The starting design is a 121-residue nanobody against shikimate kinase from Sulfurihydrogenibium sp. The structures and binding effects described here are all model predictions, and experiments might show otherwise.

Target: MKNIYLVGFMGSGKSTVGKILAEKLNMKFVDIDKLIEEKEGMKIKDIFEQKGESYFRELERKQIEAIVNQEGLVVSTGGGLGANLNNMNLMKKNGDVVWLDVSLNTVLDRLKNDQDRPLLKQPIEKIKQLFEERKNVYRLANIRINADKKTPSQIVEEILTKIKRR

Starting binder: QWQLVESGGGLVQAGGSLRLSCTASGFDSDYSVKAWYRQTAGNEREWVAFIFASGRTNYAKSVKGRFTISRDNAKNTVYLQMNSLKPEDTAVYYCATLVELSDRYGLKLYWGQGTPVTVSS

Predicted starting complex, target first:
């Protein structure tokens, strides 16, 4: 009963799809971001503000290392975690990595609150470039699902079909 | 804690060179995007150069071929080597880092305080 890891850019539906998939497979669902918040007793935004990104990434690394030593989990990852080559390689050794591939337009439609006014004029170009850079790692996943214009249930059925072939 | 601290600005003659530094403590170069922006009086900040976690770089057209962004991860430092400077390059230069907080909280752009650069004719 290998783990199944969901990777993809923010707004790709990883948690929603992951919960349905876990239910259908009678497997346990884990959201790494939620686990970190529970263990720290802090929201991730407050971890970043008070302790910094490096502190958060160390917590994240500890969680992924613990999870890859377990079995029977459907794991939702943050966009940055799944775009790290070392994390991708760790996940692939222990289970099936599924990339939920959504278009940039879908991602932009799902982004709601930008904290910085200059970011609104220039972040589109940064977001496009970040999106393309992260795809270079996500495409190393075992399974790619085109998730645009599909319901979570349709996506789950495609994942189930492709996992059976493995 | 985190910090973004720029240094290396100053006065230079046209055709000259400067190297800007930014210490980016508390950020992880394997995840975050480092950038340089600049701001002229009365205008919004404009991007100058990016360096991604992969090491891949990108430049604004106005500086391509003259400026080079680089990093030293051991020192948590990002650099901007500015060659063949023109009076039009006169601006306050800002170090910035773009961080994804999480899927729920989105993206956040962190800024340094800026270092002024004046290019005299």
């Amino acid at each position: 009963m290998k783990n199944i890891y969901l990777v993809g850019f923010m707004g790709s539906g990883k948690s929603t799809v992951g919960k349905i998939l876990a239910e259908k497979l009678n497997m346990k669902f884990v959201d790494i971001d939620k686990l970190i918040e529970e263990k720290e007793g802090m929201k991730i935004k407050d971890i970043f503000e008070q302790k910094g990104e490096s502190y958060f990434r160390e917590l994240e690394r500890k969680q992924i290392e613990a999870i890859v030593n377990q079995e029977g989990l459907v794991v939702s990852t943050g966009g940055g975690l799944g775009a790290n080559l070392n994390n991708m390689n760790l996940m692939k050794k222990n289970g099936d990595v599924v990339w939920l591939d959504v278009s940039l337009n879908t991602v932009l439609d799902r982004l709601k609150n930008d904290q910085d006014r200059p970011l609104l004029k220039q972040p589109i170009e940064k977001i496009k470039q970040l999106f393309e850079e992260r795809k270079n790692v996500y495409r190393l996943a075992n399974i790619r699902i085109n998730a645009d214009k599909k319901t979570p249930s349709q996506i789950v059925e495609e994942i189930l079909t492709k996992i059976k072939r493995r | 804690q985190w910090q973004l601290v720029e240094s290396g600005g100053g006065l230079v003659q046209a055709g000259g060179s400067l190297r800007l530094s930014c210490t980016a403590s508390g950020f992880d170069s394997d995840y975050s995007v480092k950038a340089w922006y600049r701001q002229t009086a009365g205008n919004e900040r404009e991007w100058v150069a990016f360096i991604f976690a992969s090491g891949r770089t990108n430049y604004a057209k106005s500086v391509k071929g003259r400026f080079t962004i680089s990093r030293d991860n051991a020192k948590n430092t990002v650099y901007l080597q500015m060659n063949s400077l023109k009076p039009e390059d006169t601006a306050v230069y800002y170090c910035a880092t773009l961080v994804e907080l999480s899927d729920r909280y989105g993206l956040k752009l962190y800024w340094g305080q800026g270092t002024p650069v004046t290019v005299s004719s």

Residues are numbered sequentially along each chain, without an antibody numbering scheme. The binder's CDR3 loop reaches target Lys14 and Arg134 with acidic side chains and covers a largely nonpolar patch around target Ile44 and Phe48. CDR1 lies along target Glu53 and Arg57, while CDR2 meets target Gln129 and Glu133.

## Position 100

What is the expected effect of Glu100→Leu on binding?

It is expected to diminish binding. Glu100 forms a salt bridge with target Arg134 and rests against target Met10 and Gly79. The mutant cannot be placed reliably, but the loss of that charge pair is a plausible cause.

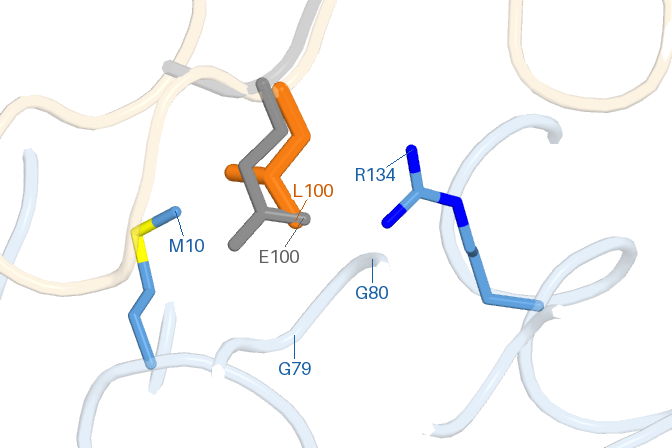
Glu100→Leu, with the old side chain gray, the new one orange, and target Met10, Gly79 and Arg134 blue. Dashes in these pictures mark polar contacts in a single prediction; the text counts only contacts that most of the models share.

## Position 102

How is binding affected by Ser102→Phe?

Very negatively, the model predicts. Ser102 sits against target Ile44, and no dependable binding position emerges with phenylalanine. The ring may be too large for the space.

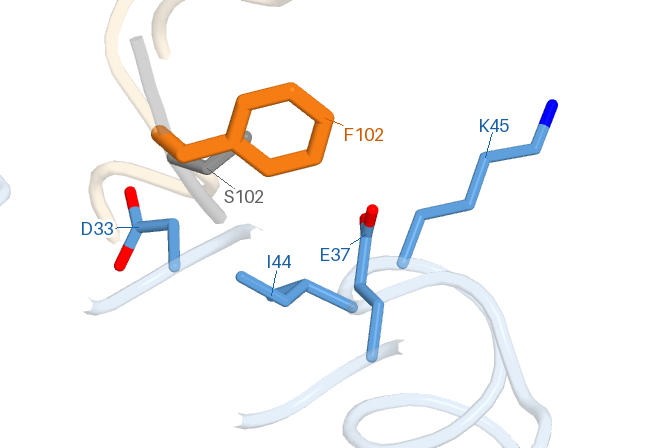
Ser102→Phe beside target Asp33, Glu37 and Ile44.

## Positions 101, 103 and 105

Do Leu101→Ile, Asp103→Ser and Tyr105→Asn make a better, worse or equivalent binder?

A far worse predicted binder. Leu101 and Tyr105 together cover target Ile44, Lys45 and Phe48, while Asp103 pairs with target Lys14. The new arrangement is uncertain, and losses of both charge and nonpolar surface could contribute.

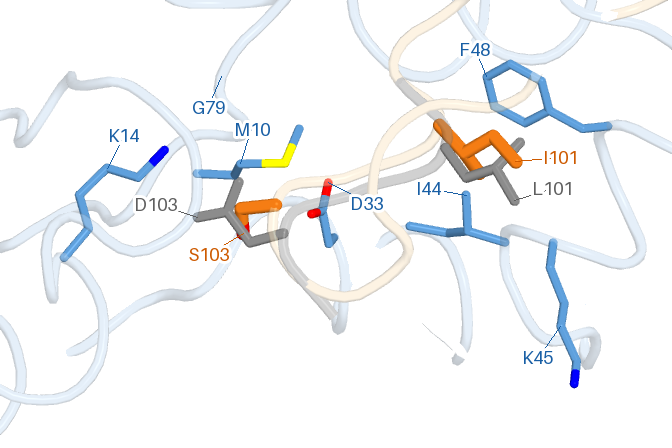
Leu101→Ile and Asp103→Ser near target Lys14, Lys45 and Phe48.

## Positions 32, 103 and 108

Do Ser32→Ile, Asp103→Ser and Lys108→Asn strengthen the binder's hold?

No, predicted binding gets much weaker. The original residues make a hydrogen bond to target Glu53 and salt bridges to target Lys14 and Glu49, respectively. The mutant has no trustworthy placement. Asp103→Ser has now featured in two large losses, though never alone.

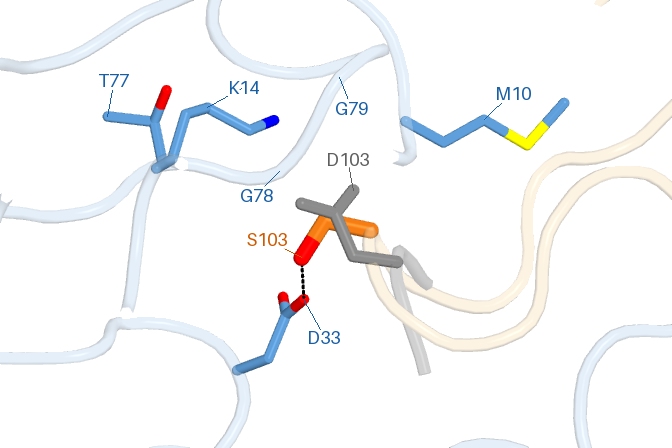
Asp103→Ser with target Met10, Lys14 and Gly79.

## Position 105

Is Tyr105→Phe likely to make the binder stickier?

Yes, it is predicted to be stickier. The ring still lies against target Ile44 and Lys45, suggesting that this surface has little use for the hydroxyl. Binder Trp2 and Phe27 gain contact with target Phe48 as binder Val99 loses it. This design becomes the parent sequence, on which further mutations are made.

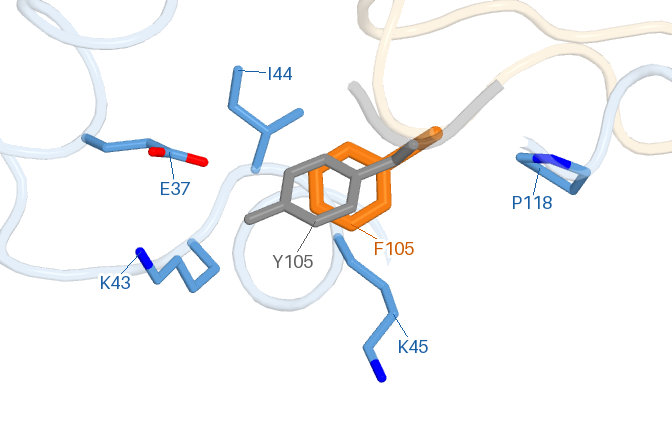
Tyr105→Phe beside target Ile44 and Lys45.

## Position 102 again

What effect should Ser102→Asp have on binding?

It is expected to diminish binding greatly. In the parent sequence, Ser102 touches target Asp33, which could repel another carboxylate, although the mutant's position is unresolved. Since phenylalanine also fared badly, limited room may be the shared problem.

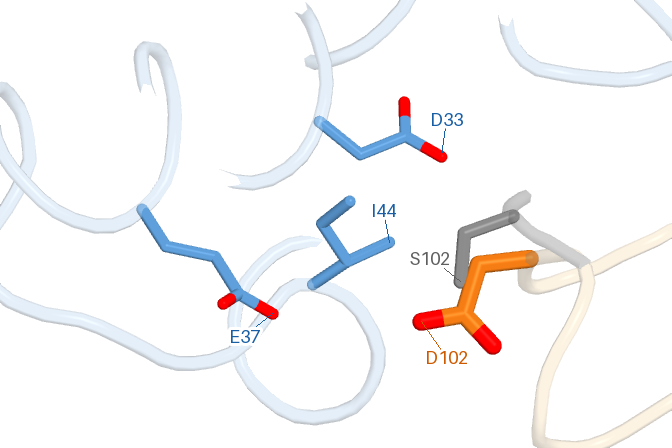
Ser102→Asp near target Asp33, Glu37 and Ile44.

## Positions 54, 101 and 105

How do Ser54→His, Leu101→Trp and Phe105→Ile affect binding?

Predicted binding suffers badly. Binder Ser54 hydrogen-bonds to target Glu133, Leu101 nestles among target Ile44, Phe48, Glu53 and Phe56, and Phe105 covers target Ile44 and Lys45. Tryptophan may overfill the leucine's pocket, but the model finds no convincing fit to check this against.

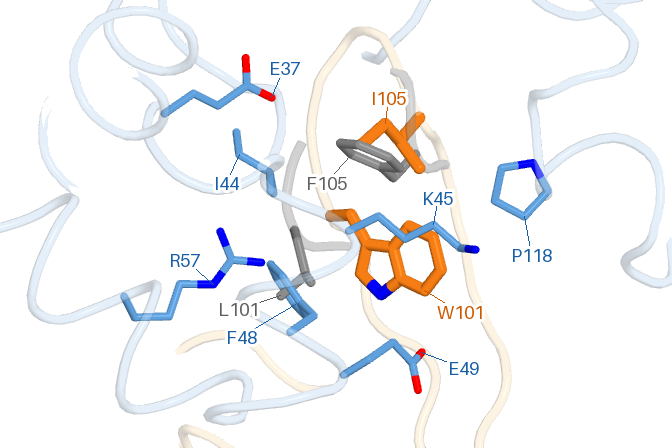
Leu101→Trp and Phe105→Ile with target Ile44, Lys45 and Phe48.

## Positions 56, 101 and 105

Is the binder better, worse or equivalent with Arg56→Ser, Leu101→Asp and Phe105→Leu?

Far worse, by prediction. These mutations remove the arginine paired with target Glu133, put a charge where leucine met nonpolar side chains, and take away the ring beside target Ile44. Any of them could hurt, and the resulting complex is too uncertain to interpret.

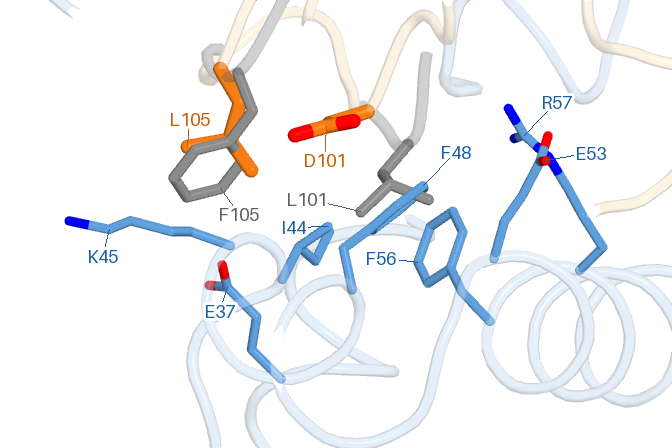
Leu101→Asp and Phe105→Leu near target Ile44, Phe48 and Phe56.

## Position 31

Does Tyr31→Glu strengthen the hold on the target?

No, modelled binding weakens sharply. Tyr31 lies against target Arg57, Gly80 and Asn84 and hydrogen-bonds to target Asn87. The mutant has no well-defined placement, and a charge near the arginine probably cannot replace the ring's breadth and reach.

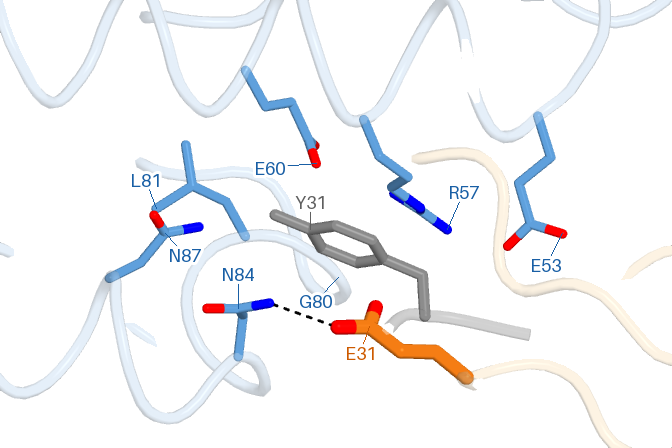
Tyr31→Glu among target Arg57, Asn84 and Asn87.

## Positions 28, 104 and 105

Are Asp28→Ser, Arg104→Glu and Phe105→Asp likely to make the binder stickier?

No, it is predicted to be less sticky. Position 104 trades a like-charge neighbour, target Lys43, for a salt bridge with target Lys34. However, position 28 loses contact with target Arg57, and position 105 with target Ile44. The lost packing may outweigh the new charge pair.

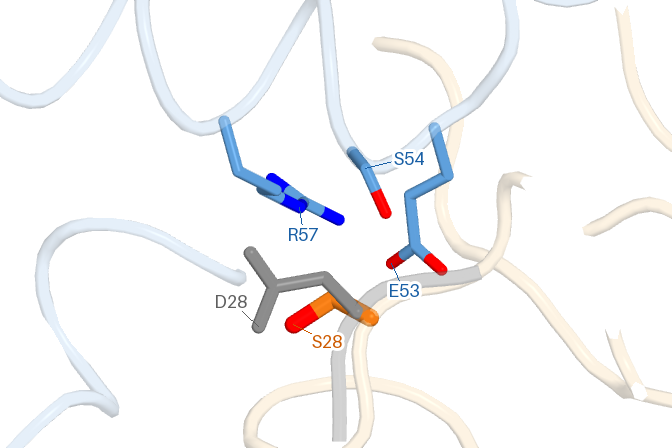
Asp28→Ser beside target Glu53, Ser54 and Arg57.

## Positions 31, 103 and 108

What is the expected effect of Tyr31→Phe, Asp103→Ala and Lys108→Glu?

They are expected to diminish binding severely. The hydroxyl that bonds to target Asn87 disappears, as does the carboxylate that pairs with target Lys14. Lys108 has no steady partner in the parent sequence, so the other two mutations seem likelier causes, though the new contacts cannot be established.

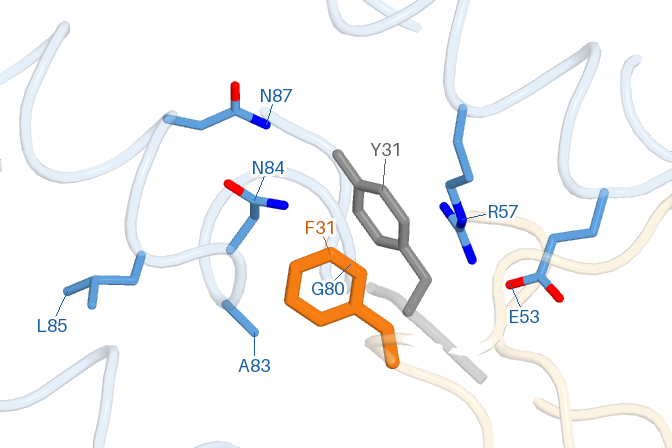
Tyr31→Phe with target Arg57, Asn84 and Asn87.

## Positions 32, 50 and 104

How is binding affected by Ser32→Asp, Phe50→Trp and Arg104→Glu?

Positively, according to the model, and all three enter the parent sequence. Phe50 lay against target Lys126, whereas the larger tryptophan reaches target Leu130, a plausible hydrophobic gain. Asp32 and Glu104 sit near like charges, target Glu53 and Glu37 respectively, so their contacts do not explain the improvement.

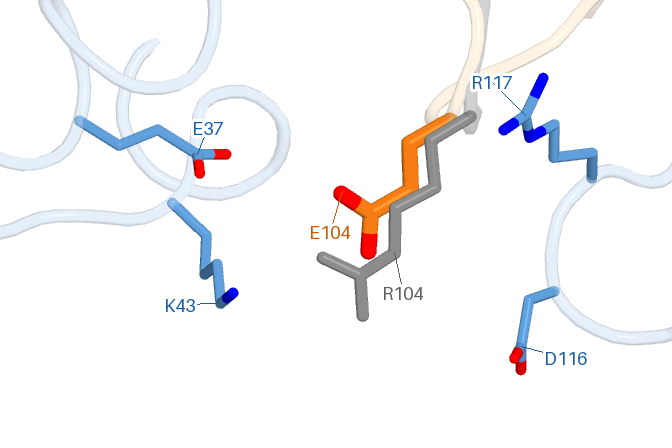
Arg104→Glu near target Glu37, Lys43 and Arg117.

## Positions 29, 34 and 109

Do Ser29→Phe, Lys34→Met and Leu109→Met leave the binder better, worse or equivalent?

Better, by prediction, so these are carried forward too. Binder positions 29 and 34 have no lasting target contact before or after, and 109 only grazes target Gln122. Elsewhere, a backbone hydrogen bond appears between binder Asp30 and target Asn84, while one between binder Phe27 and target Ser54 is lost. The benefit may be indirect.

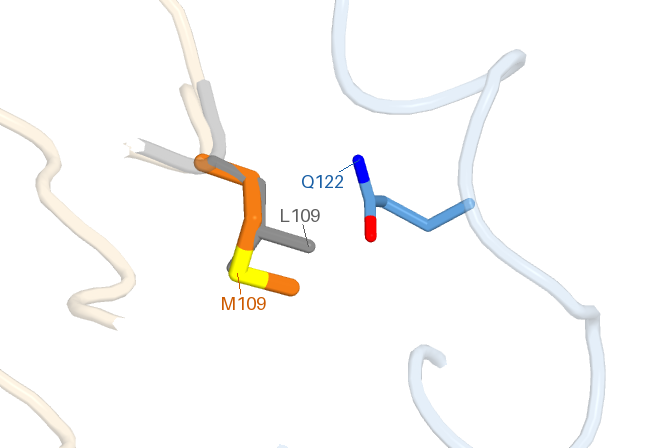
Leu109→Met beside target Gln122.

## Position 28

Does Asp28→Glu tighten the binder's grip?

No, computed binding becomes much weaker. Glutamate keeps the contacts with target Glu53 and Arg57 and adds a hydrogen bond to target Ser54, but binder Gln1 loses its backbone hydrogen bond to target Glu49. The longer side chain may shift its surroundings, though the contacts hardly explain so large a drop.

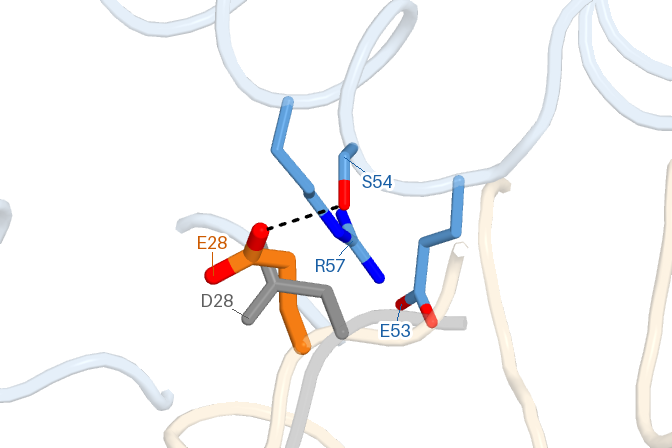
Asp28→Glu with target Glu53, Ser54 and Arg57.

## Positions 26, 101 and 110

Would Gly26→Pro, Leu101→Phe and Tyr110→Leu make the binder stickier?

No, it is expected to be far less sticky. Gly26 makes a backbone hydrogen bond with target Glu53, and Leu101 and Tyr110 both touch target Phe48. No reliable complex emerges for the mutant. Proline might distort the backbone, and the other mutations could upset the nonpolar fit.

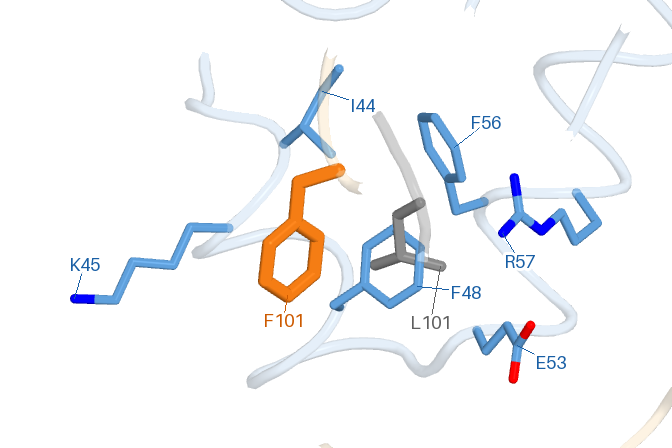
Leu101→Phe among target Ile44, Phe48 and Phe56.

## Positions 50, 58 and 104

What should Trp50→Phe, Asn58→Asp and Glu104→Arg do to binding?

They are expected to diminish it. Asp58 gains a hydrogen bond to target Gln129, but position 50 loses target Leu130. Glu104 has salt bridges to target Lys34 and Lys43 in the parent sequence, whereas arginine merely brushes target Arg117. Either reversal could account for the decline.

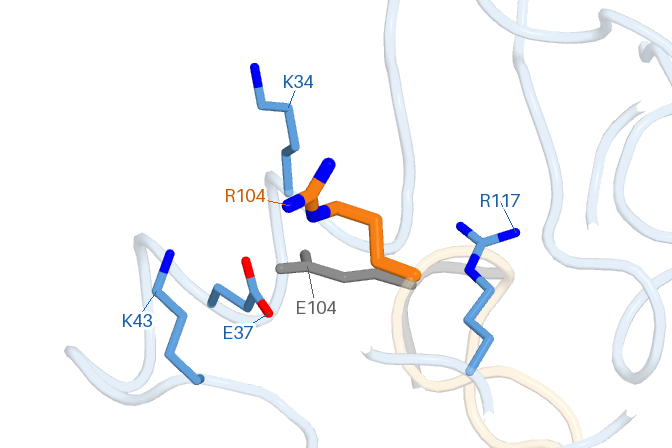
Glu104→Arg near target Lys34, Lys43 and Arg117.

## Which design comes out best?

The best design carries Ser29→Phe, Ser32→Asp, Lys34→Met, Phe50→Trp, Arg104→Glu, Tyr105→Phe and Leu109→Met. It is predicted to bind far better than the start, with a confidently modelled interface.

Its sequence: QWQLVESGGGLVQAGGSLRLSCTASGFDFDYDVMAWYRQTAGNEREWVAWIFASGRTNYAKSVKGRFTISRDNAKNTVYLQMNSLKPEDTAVYYCATLVELSDEFGLKMYWGQGTPVTVSS

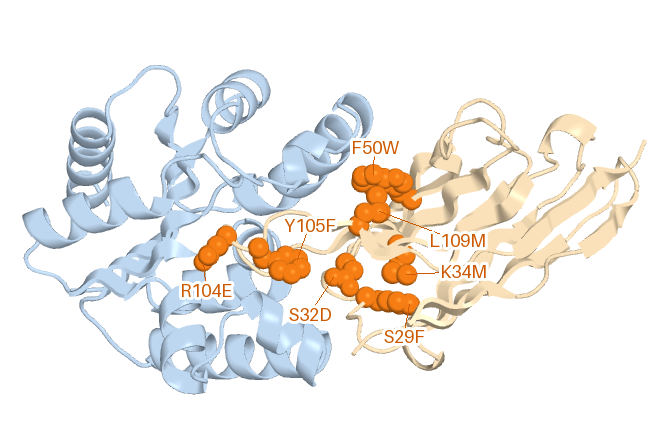
The whole complex, with the target pale blue, the binder pale orange and side chains that differ from the start as orange spheres.

## What does this target want from a binder?

The predictions favor a CDR3 that combines acidic and nonpolar side chains. Binder Glu100 and Asp103 pair with target Arg134 and Lys14, while Leu101 and Phe105 cover the patch around target Phe48. Between them, a small serine suits position 102.

In CDR1, they favor tyrosine at 31 and the short aspartate at 28, both against target Arg57. In CDR2, binder Ser54 and Arg56 supply polar partners for target Glu133. Trp50 against target Leu130 and Glu104 near target Lys34 and Lys43 also appear suitable. The evidence is firmest at binder positions 28, 31, 100, 102 and 105, since the others changed only in groups.

The predictions argue against removing the acids at 100 and 103, adding bulk or negative charge at 102, replacing the ring at 31 with an acid, or lengthening residue 28. Every design that replaced Leu101 also fared far worse, although each carried other mutations.